# Engineering a nanobody against MsrB

The target is peptide methionine sulfoxide reductase MsrB.

Target sequence: MSRDEPRFDPERDEEWRSRLTPLQYHVTREGGTERPGTGSLNMEDRDGDYFCICCGNLLFTSQMKYDSGCGWPAFHTEHPEAGIRRLEDTSHGMVRVEVRCKDCDAHLGHVFDDGPLSLGGERYCINSASLDFVPEASQ

Starting nanobody, numbered sequentially rather than by an antibody scheme: QVQLVESGGGLVRTGGSLRLSCAASGSTSGYLFTKWYRQAPGLQREWIATIPLNGPNFYASSVEGRFTGSRENEETVYLYLNNLEPEDTAVYYCEVYDRSDRKTYWGQGTQVTVSS

Computed backbone of the complex, before any changes:
């Protein structure tokens, strides 16, 4: 499912470039993917919440994260209020399902159907650069 | 149970200003983000601002430079609407995320009407 609005908006693009690191911009605004194993949240295991780095939309909680061994943060479901959008991605001869933030259209990653069956069978494979993690240990 | 009340809407002329407030109560762990949305007649709800408990505010490009958020305390947030134009006419909603039950909450909305 595609949107009617243009993906590229030069005015919005300048604001994003000024607020985001180059890697965050590349991932969220250009649809890039972090190299496997390099993301700062890959091994994150503290209790806490994961928000969209661009707009603060709540996406996942730490209870949804699991170790898939794939080299990126993996989640078996999204927070019920996240509203993550799914789009078919046929780039490079592969059929994948891209996932984006509902509010700011940030590229987050992809969702696959090879996740643990006991947890619903899905695996959200998410770039660390698209996430802002806030740990519960703030107290 | 979290209870959320927006207020401060009203009728204002083009170029005018309003202060909206979002008062949230009922959480024991505070609210990490307060988000503002608006919905004009016949359009989808649009995200316009995020006011974190800690750190700088985030704004959609449609309102940046004209709207400013501020936080009075953990429960109360303001959104200052300046240089209002007729296209800013909408119902304005706030949303909070309560970590204690991991749910988001919305208020009833407050109407802003900008006359030419």
């Amino acid at each position: 499912m595609s949107r009617d609005e243009p993906r590229f908006d030069p005015e919005r693009d300048e604001e994003w470039r000024s607020r985001l690191t180059p890697l965050q911009y590349h991932v969220t605004r250009e649809g890039g993917t972090e190299r496997p194993g390099t993301g700062s949240l890959n091994m994150e295991d503290r209790d806490g919440d994961y928000f969209c780095i661009c707009c603060g939309n709540l996406l996942f909680t730490s209870q949804m994260k699991y170790d898939s061994g794939c080299g990126w943060p993996a989640f078996h479901t999204e927070h019920p209020e996240a509203g993550i959008r799914r789009l078919e991605d046929t780039s490079h001869g592969m059929v994948r399902v891209e996932v984006r933030c509902k509010d700011c259209d940030a590229h987050l990653g992809h969702v696959f159907d090879d996740g643990p069956l006991s947890l619903g069978g899905e695996r959200y494979c998410i770039n660390s650069a698209s996430l802002d993690f806030v740990p519960e240990a703030s107290q | 149970q979290v209870q959320l009340v927006e207020s401060g809407g009203g009728l204002v002329r083009t170029g005018g200003s309003l202060r909206l407030s979002c008062a949230a109560s009922g959480s024991t762990s505070g609210y990490l983000f307060t988000k503002w949305y608006r919905q004009a007649p016949g359009l989808q709800r649009e995200w316009i601002a995020t006011i974190p408990l800690n750190g700088p505010n985030f704004y959609a490009s449609s309102v940046e430079g004209r709207f400013t958020g501020s936080r009075e305390n953990e429960e109360t947030v303001y959104l200052y609407l300046n240089n209002l134009e007729p296209e800013d006419t909408a119902v304005y909603y706030c949303e909070v995320y309560d970590r204690s039950d991991r749910k988001t909450y919305w208020g009833q909305g407050t109407q802003v009407t900008v006359s030419s």

Every structure and binding effect described here is predicted by computation, not measured.

## CDR1 and CDR2 around target Phe51 and Cys55

The first mutant is L32P/T50H. Binder Leu32 rests against target Phe51 and Val134, while binder Thr50 hydrogen-bonds to the backbone of target Cys55. Predicted affinity falls sharply, and the starting sequence remains the working design. No reliable binding pose emerges. Proline may distort CDR1, or histidine may crowd the target backbone.

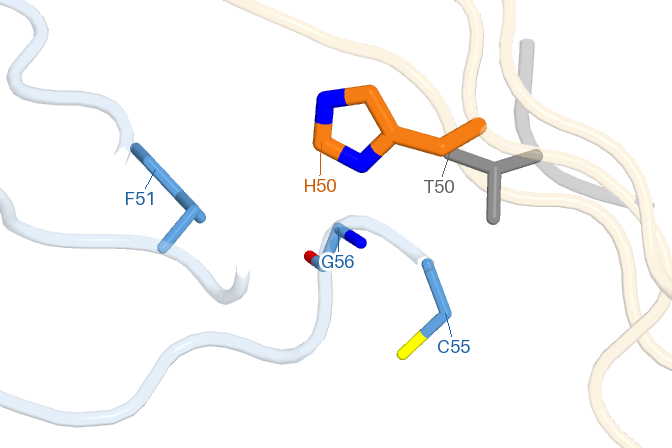
T50H near target Phe51, Cys55 and Gly56, with the old side chain gray, the new one orange and target residues blue. Here and below, any dashes link polar atoms that lie close in one sampled model; the text follows the consensus of the predictions, so the two can differ.

F58M replaces a CDR2 ring that lies against target Cys54 and Cys55. Computed binding goes up, and this mutant becomes the working design. Met58 touches target Cys55 and Arg19, and binder Pro56 also meets that arginine. A flexible hydrophobic chain probably fits this surface better than a rigid ring.

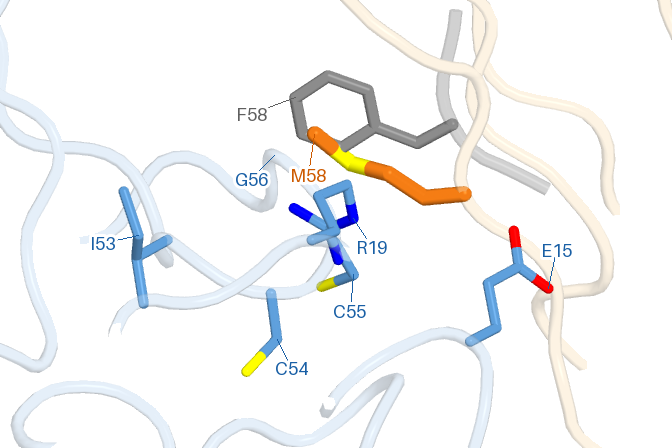
F58M with target Arg19, Cys54 and Cys55.

## The surface around target Asp49 and Phe51

R99Y alters CDR3, where Arg99 forms a salt bridge with target Asp49, hydrogen-bonds to the target backbone at Val134 and Pro135, and leans on Val134 and Glu136. The calculation strongly disfavors it. Tyr99 packs and hydrogen-bonds along target Pro135 to Ala137, and binder Arg102 picks up Asp49, but binder Thr50 and Pro56 lose packing. The new contacts apparently cannot replace the charge pair made from position 99.

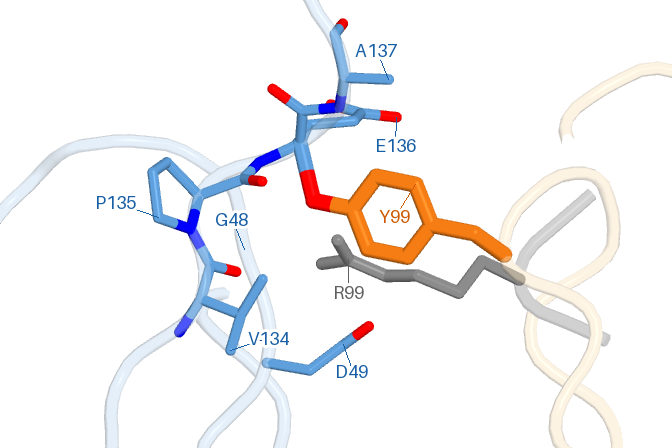
R99Y with target Asp49 and Val134 through Ala137.

In F33Y/N54E, binder Phe33 starts against target Phe51 and Gly56, whereas binder Asn54, in CDR2, has no lasting partner. The modelled interaction gets stronger, and both mutations are carried forward. Tyr33 preserves the packing and adds a hydrogen bond to target Asp132, while Glu54 remains unengaged. The added hydroxyl is a plausible explanation, though neither mutation is tested alone.

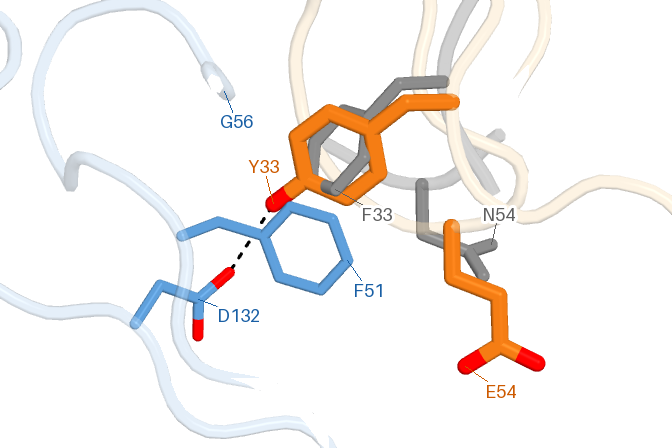
F33Y/N54E with target Phe51, Gly56 and Asp132.

N57Y/R99D changes binder Asn57, which grazes target Arg19, and binder Arg99, the partner of target Asp49. Computed binding goes down steeply. The nanobody adopts a different pose, in which neither new residue holds a contact. Aspartate is probably repelled by Asp49, although the tyrosine may also contribute.

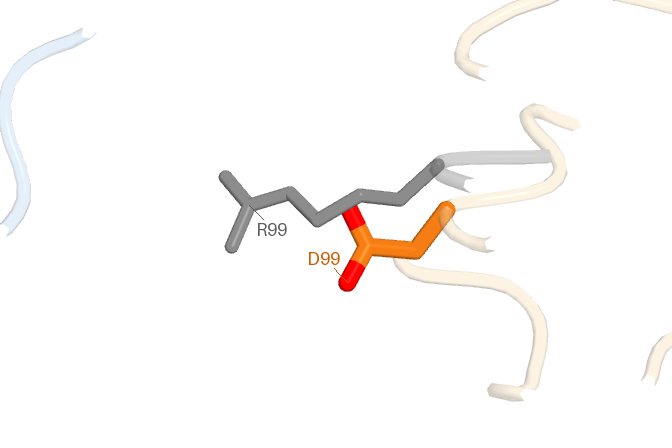
R99D, with the old binder overlaid on the new pose and no target residue near enough to draw.

L32F/Y97K changes binder residues that share target Phe51. Leu32 also touches target Val134, while Tyr97, in CDR3, lies against target Leu58 and Asp49 and hydrogen-bonds to the latter. The modelled interaction becomes much weaker. The calculation finds no dependable pose. Lysine could in principle pair with Asp49, but it lacks the ring that covers the hydrophobic patch, and phenylalanine may be too bulky at position 32.

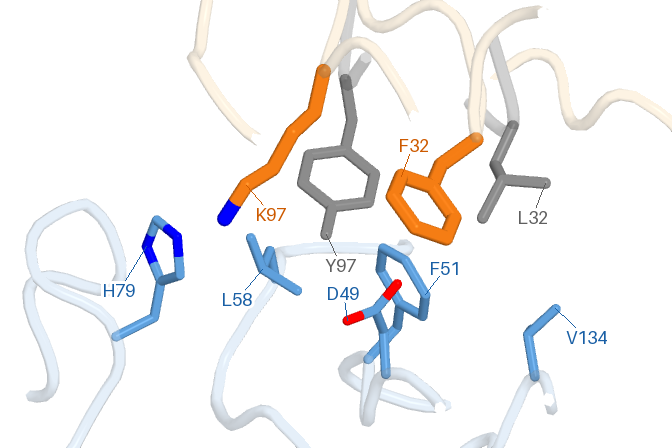
L32F/Y97K overlaid on the earlier pose, with target Asp49, Phe51, Leu58 and Val134.

R99N/R102L replaces two CDR3 arginines that pair with target Asp49. Arg102 also forms a salt bridge with target Glu136 and, through its backbone, a hydrogen bond to target His79. This mutant is heavily disfavored by the calculation. Its placement is uncertain, plausibly because neutral side chains no longer complement the acidic surface.

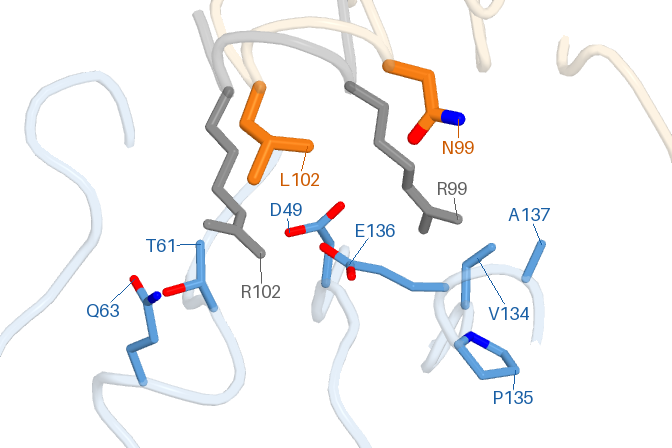
R99N/R102L overlaid on the earlier pose, with target Asp49, Val134 and Glu136.

## The acidic sites at target Asp103, Glu81 and Asp49

K35N/R99W again replaces binder Arg99, opposite target Asp49, along with Lys35 in CDR1. On the target, this lysine forms a salt bridge with Asp103, hydrogen-bonds to Asn57, touches Gly56 and sits near the like-charged Lys102. Predicted affinity drops far below that of the working design. No convincing pose is found, perhaps because neither replacement can form a salt bridge.

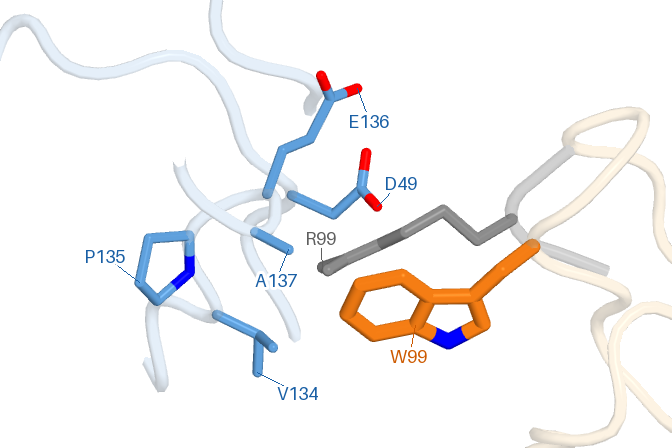
R99W overlaid on the earlier pose, with target Asp49 and Val134 through Ala137.

T104H changes a CDR3 threonine that only brushes target Glu81. Computed binding falls a long way, and the pose becomes unreliable. So light a contact does not explain the loss, though the β-branched threonine may help shape the loop.

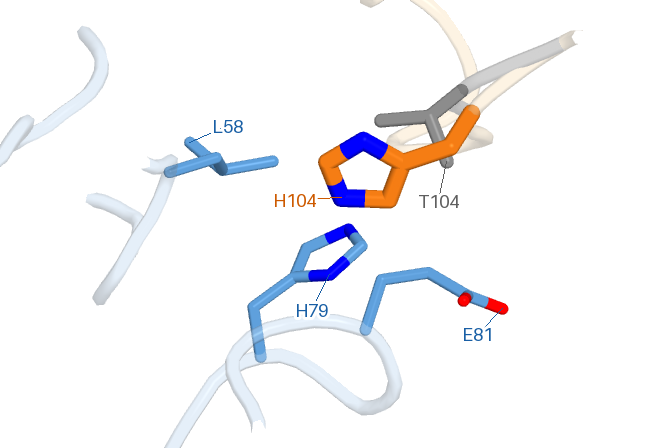
T104H overlaid on the earlier pose, with target Leu58, His79 and Glu81.

K35V changes only the binder lysine that engages target Asn57 and Asp103. The modelled interaction weakens greatly, with no well-defined pose. Valine can supply neither the hydrogen bond nor the salt bridge, which suggests that these outweigh any repulsion from target Lys102.

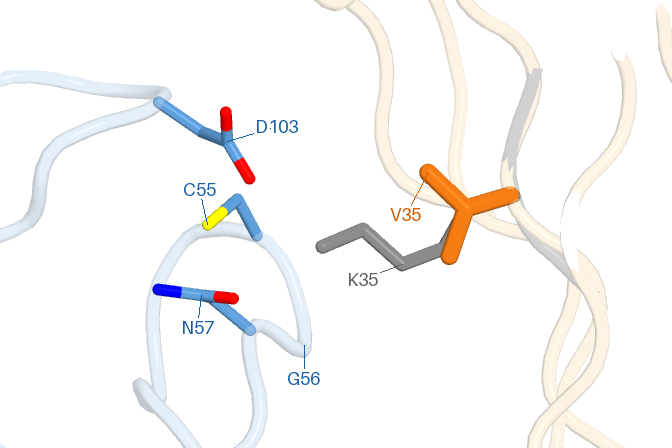
K35V overlaid on the earlier pose, with target Gly56, Asn57 and Asp103.

M58Q/R102S replaces binder Met58, which lies on target Arg19 and Cys55, and binder Arg102, which pairs with target Asp49 and Glu136. The calculation disfavors it by a wide margin. In a shifted pose, Gln58 hydrogen-bonds to Arg19 but leaves Cys55, Ser102 merely grazes target His79, and binder Lys35 loses its hydrogen bond to target Asn57. Lost packing and lost charge pairing may both matter.

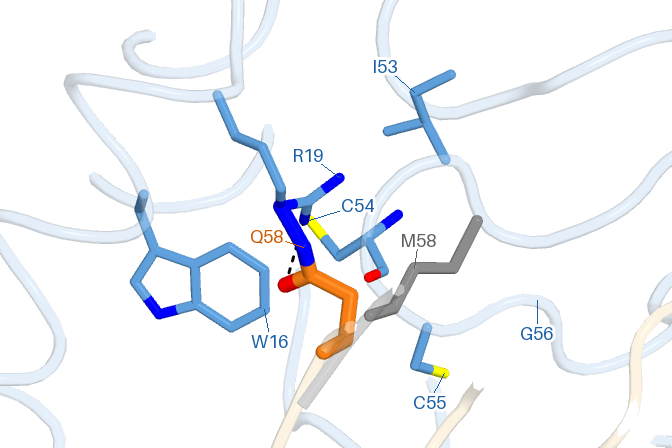
M58Q with target Trp16, Arg19 and Cys55.

Y97R/R102N exchanges the binder ring on target Asp49, Phe51 and Leu58, and the binder arginine between target Asp49 and Glu136. Predicted affinity falls steeply. The nanobody sits differently, with Arg97 brushing target Asp67 and Asn102 against target Pro116. Net charge is unchanged, so the position of the charge, the aromatic packing or both seem important.

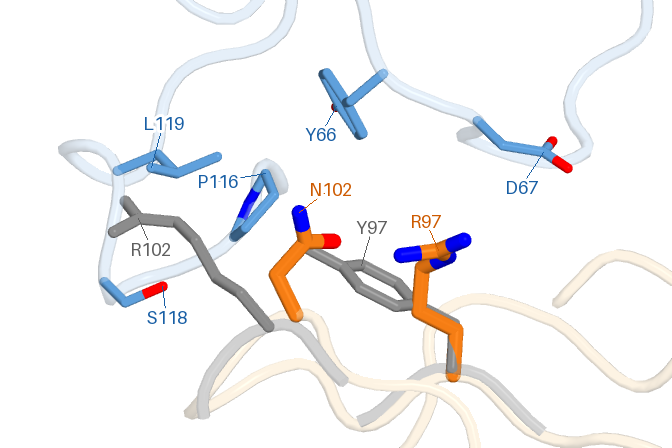
Y97R/R102N, with the old binder overlaid on the new pose, near target Asp67 and Pro116.

K35S/Y97I shortens the binder side chains that reach target Asn57 and Asp103, and target Asp49, Phe51 and Leu58, respectively. A large drop in computed binding follows. The complex cannot be placed reliably. Serine is probably too short to stand in for lysine, and isoleucine, though hydrophobic, has neither a flat ring nor a hydroxyl.

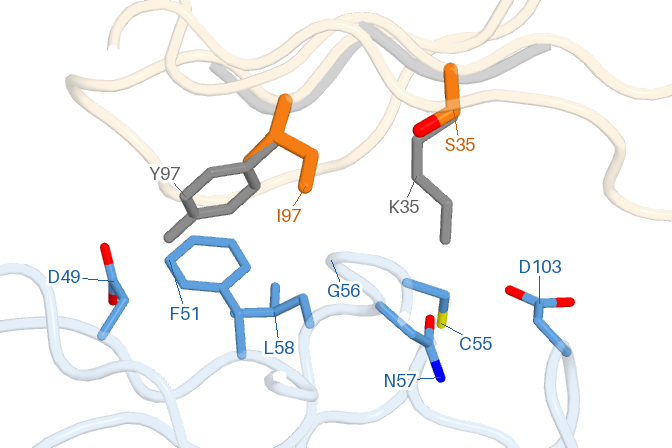
K35S/Y97I overlaid on the earlier pose, with target Asp49, Phe51, Asn57 and Asp103.

## The CDR loops from rim to center

T28S/P52G changes binder Thr28 in CDR1 and Pro52 in CDR2, neither of which consistently touches the target. Predicted affinity rises, and both mutations join the working design. The new residues make no lasting contact either, but others adjust. Binder Lys35 now packs against target Asn57, binder Met58 reaches target Gly56, and the backbone of binder Ser61 hydrogen-bonds to target Arg12, while binder Arg99 loses its bond to target Pro135. The smaller residues may let the loops settle differently, though their separate effects are unknown.

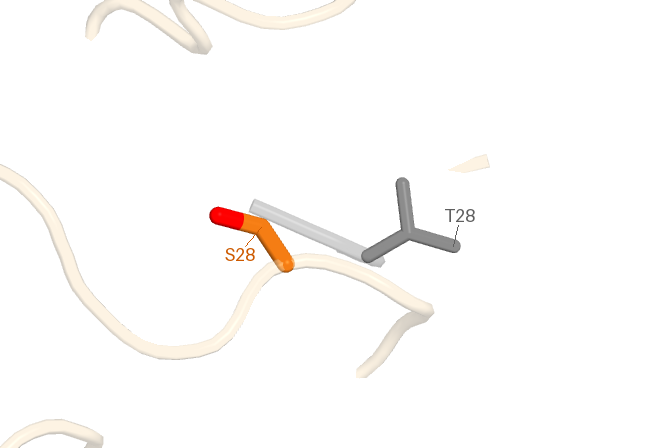
T28S, with no target residue near enough to draw.

K35N/Y97K removes the binder lysine paired with target Asp103 and puts a lysine in place of the ring on target Asp49, Phe51 and Leu58. The modelled interaction gets far weaker. No trustworthy pose results, consistent with a need for the charge at position 35, the ring at 97 or both.

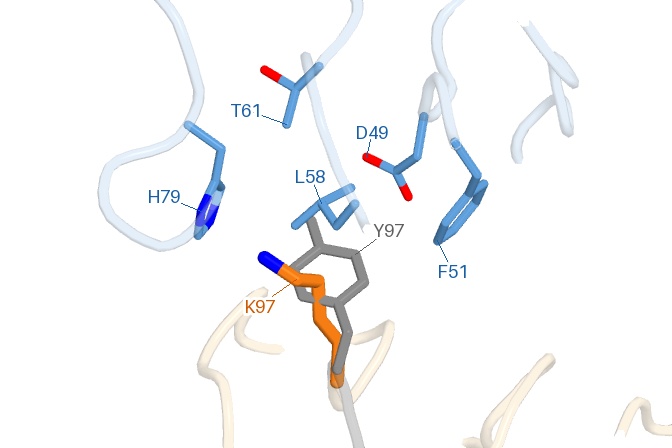
Y97K overlaid on the earlier pose, with target Asp49, Phe51 and Leu58.

N57R lengthens a CDR2 residue that now lightly touches target Glu15. Computed binding goes down sharply. Arg57 gains a salt bridge with target Asp132 and backbone-mediated hydrogen bonds with target Arg19 and Ile53. However, binder Pro56 leaves Arg19, binder Met58 trades target Cys55 and Gly56 for Trp16, and binder Glu64 approaches the like-charged Glu15. The new polar contacts seem to cost more in packing and repulsion than they return.

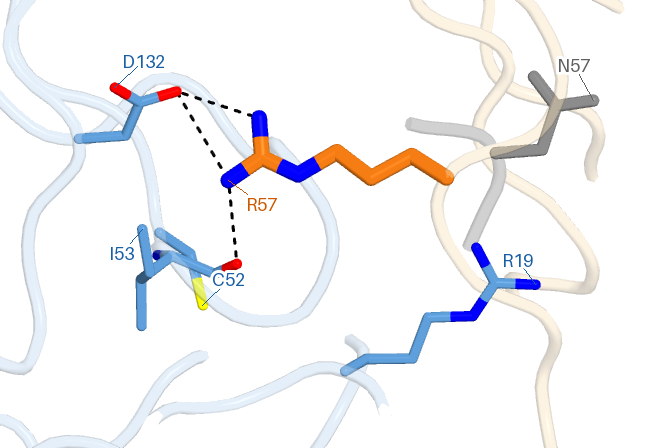
N57R with target Arg19, Ile53 and Asp132.

## The interface as a whole

The best design carries T28S/F33Y/P52G/N54E/F58M. Its predicted affinity is far above that of the starting nanobody, and its interface is modelled with confidence.

Final sequence: QVQLVESGGGLVRTGGSLRLSCAASGSSSGYLYTKWYRQAPGLQREWIATIGLEGPNMYASSVEGRFTGSRENEETVYLYLNNLEPEDTAVYYCEVYDRSDRKTYWGQGTQVTVSS

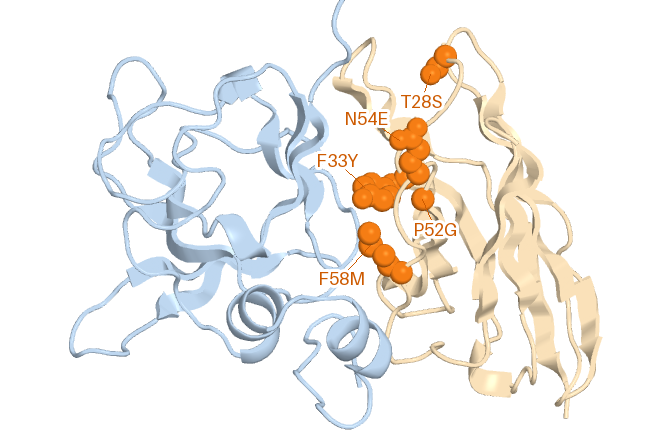
The final complex, with the target pale blue, the binder pale orange and side chains that differ from the start as orange spheres.

The predictions favor a binder that covers target Phe51 with hydrophobic side chains: Leu32, Tyr33 and Tyr97, with the tyrosines also hydrogen-bonding to target Asp132 and Asp49. Around this patch they favor long, positive side chains, with binder Lys35 facing target Asp103 and binder Arg99 facing target Asp49. The evidence for binder Leu32, Tyr33, Tyr97 and Arg102 is less direct, because none is mutated alone.

Near target Cys55, the calculation prefers flexible, hydrophobic methionine to phenylalanine at binder position 58. Framework Tyr37 and Trp47, never varied, contact target Asp103, and the small binder residues Ser28 and Gly52 are favored as a pair. The predictions argue against removing the charges at binder positions 35 and 99, placing histidine at 104, or gaining polar contacts at the expense of existing packing.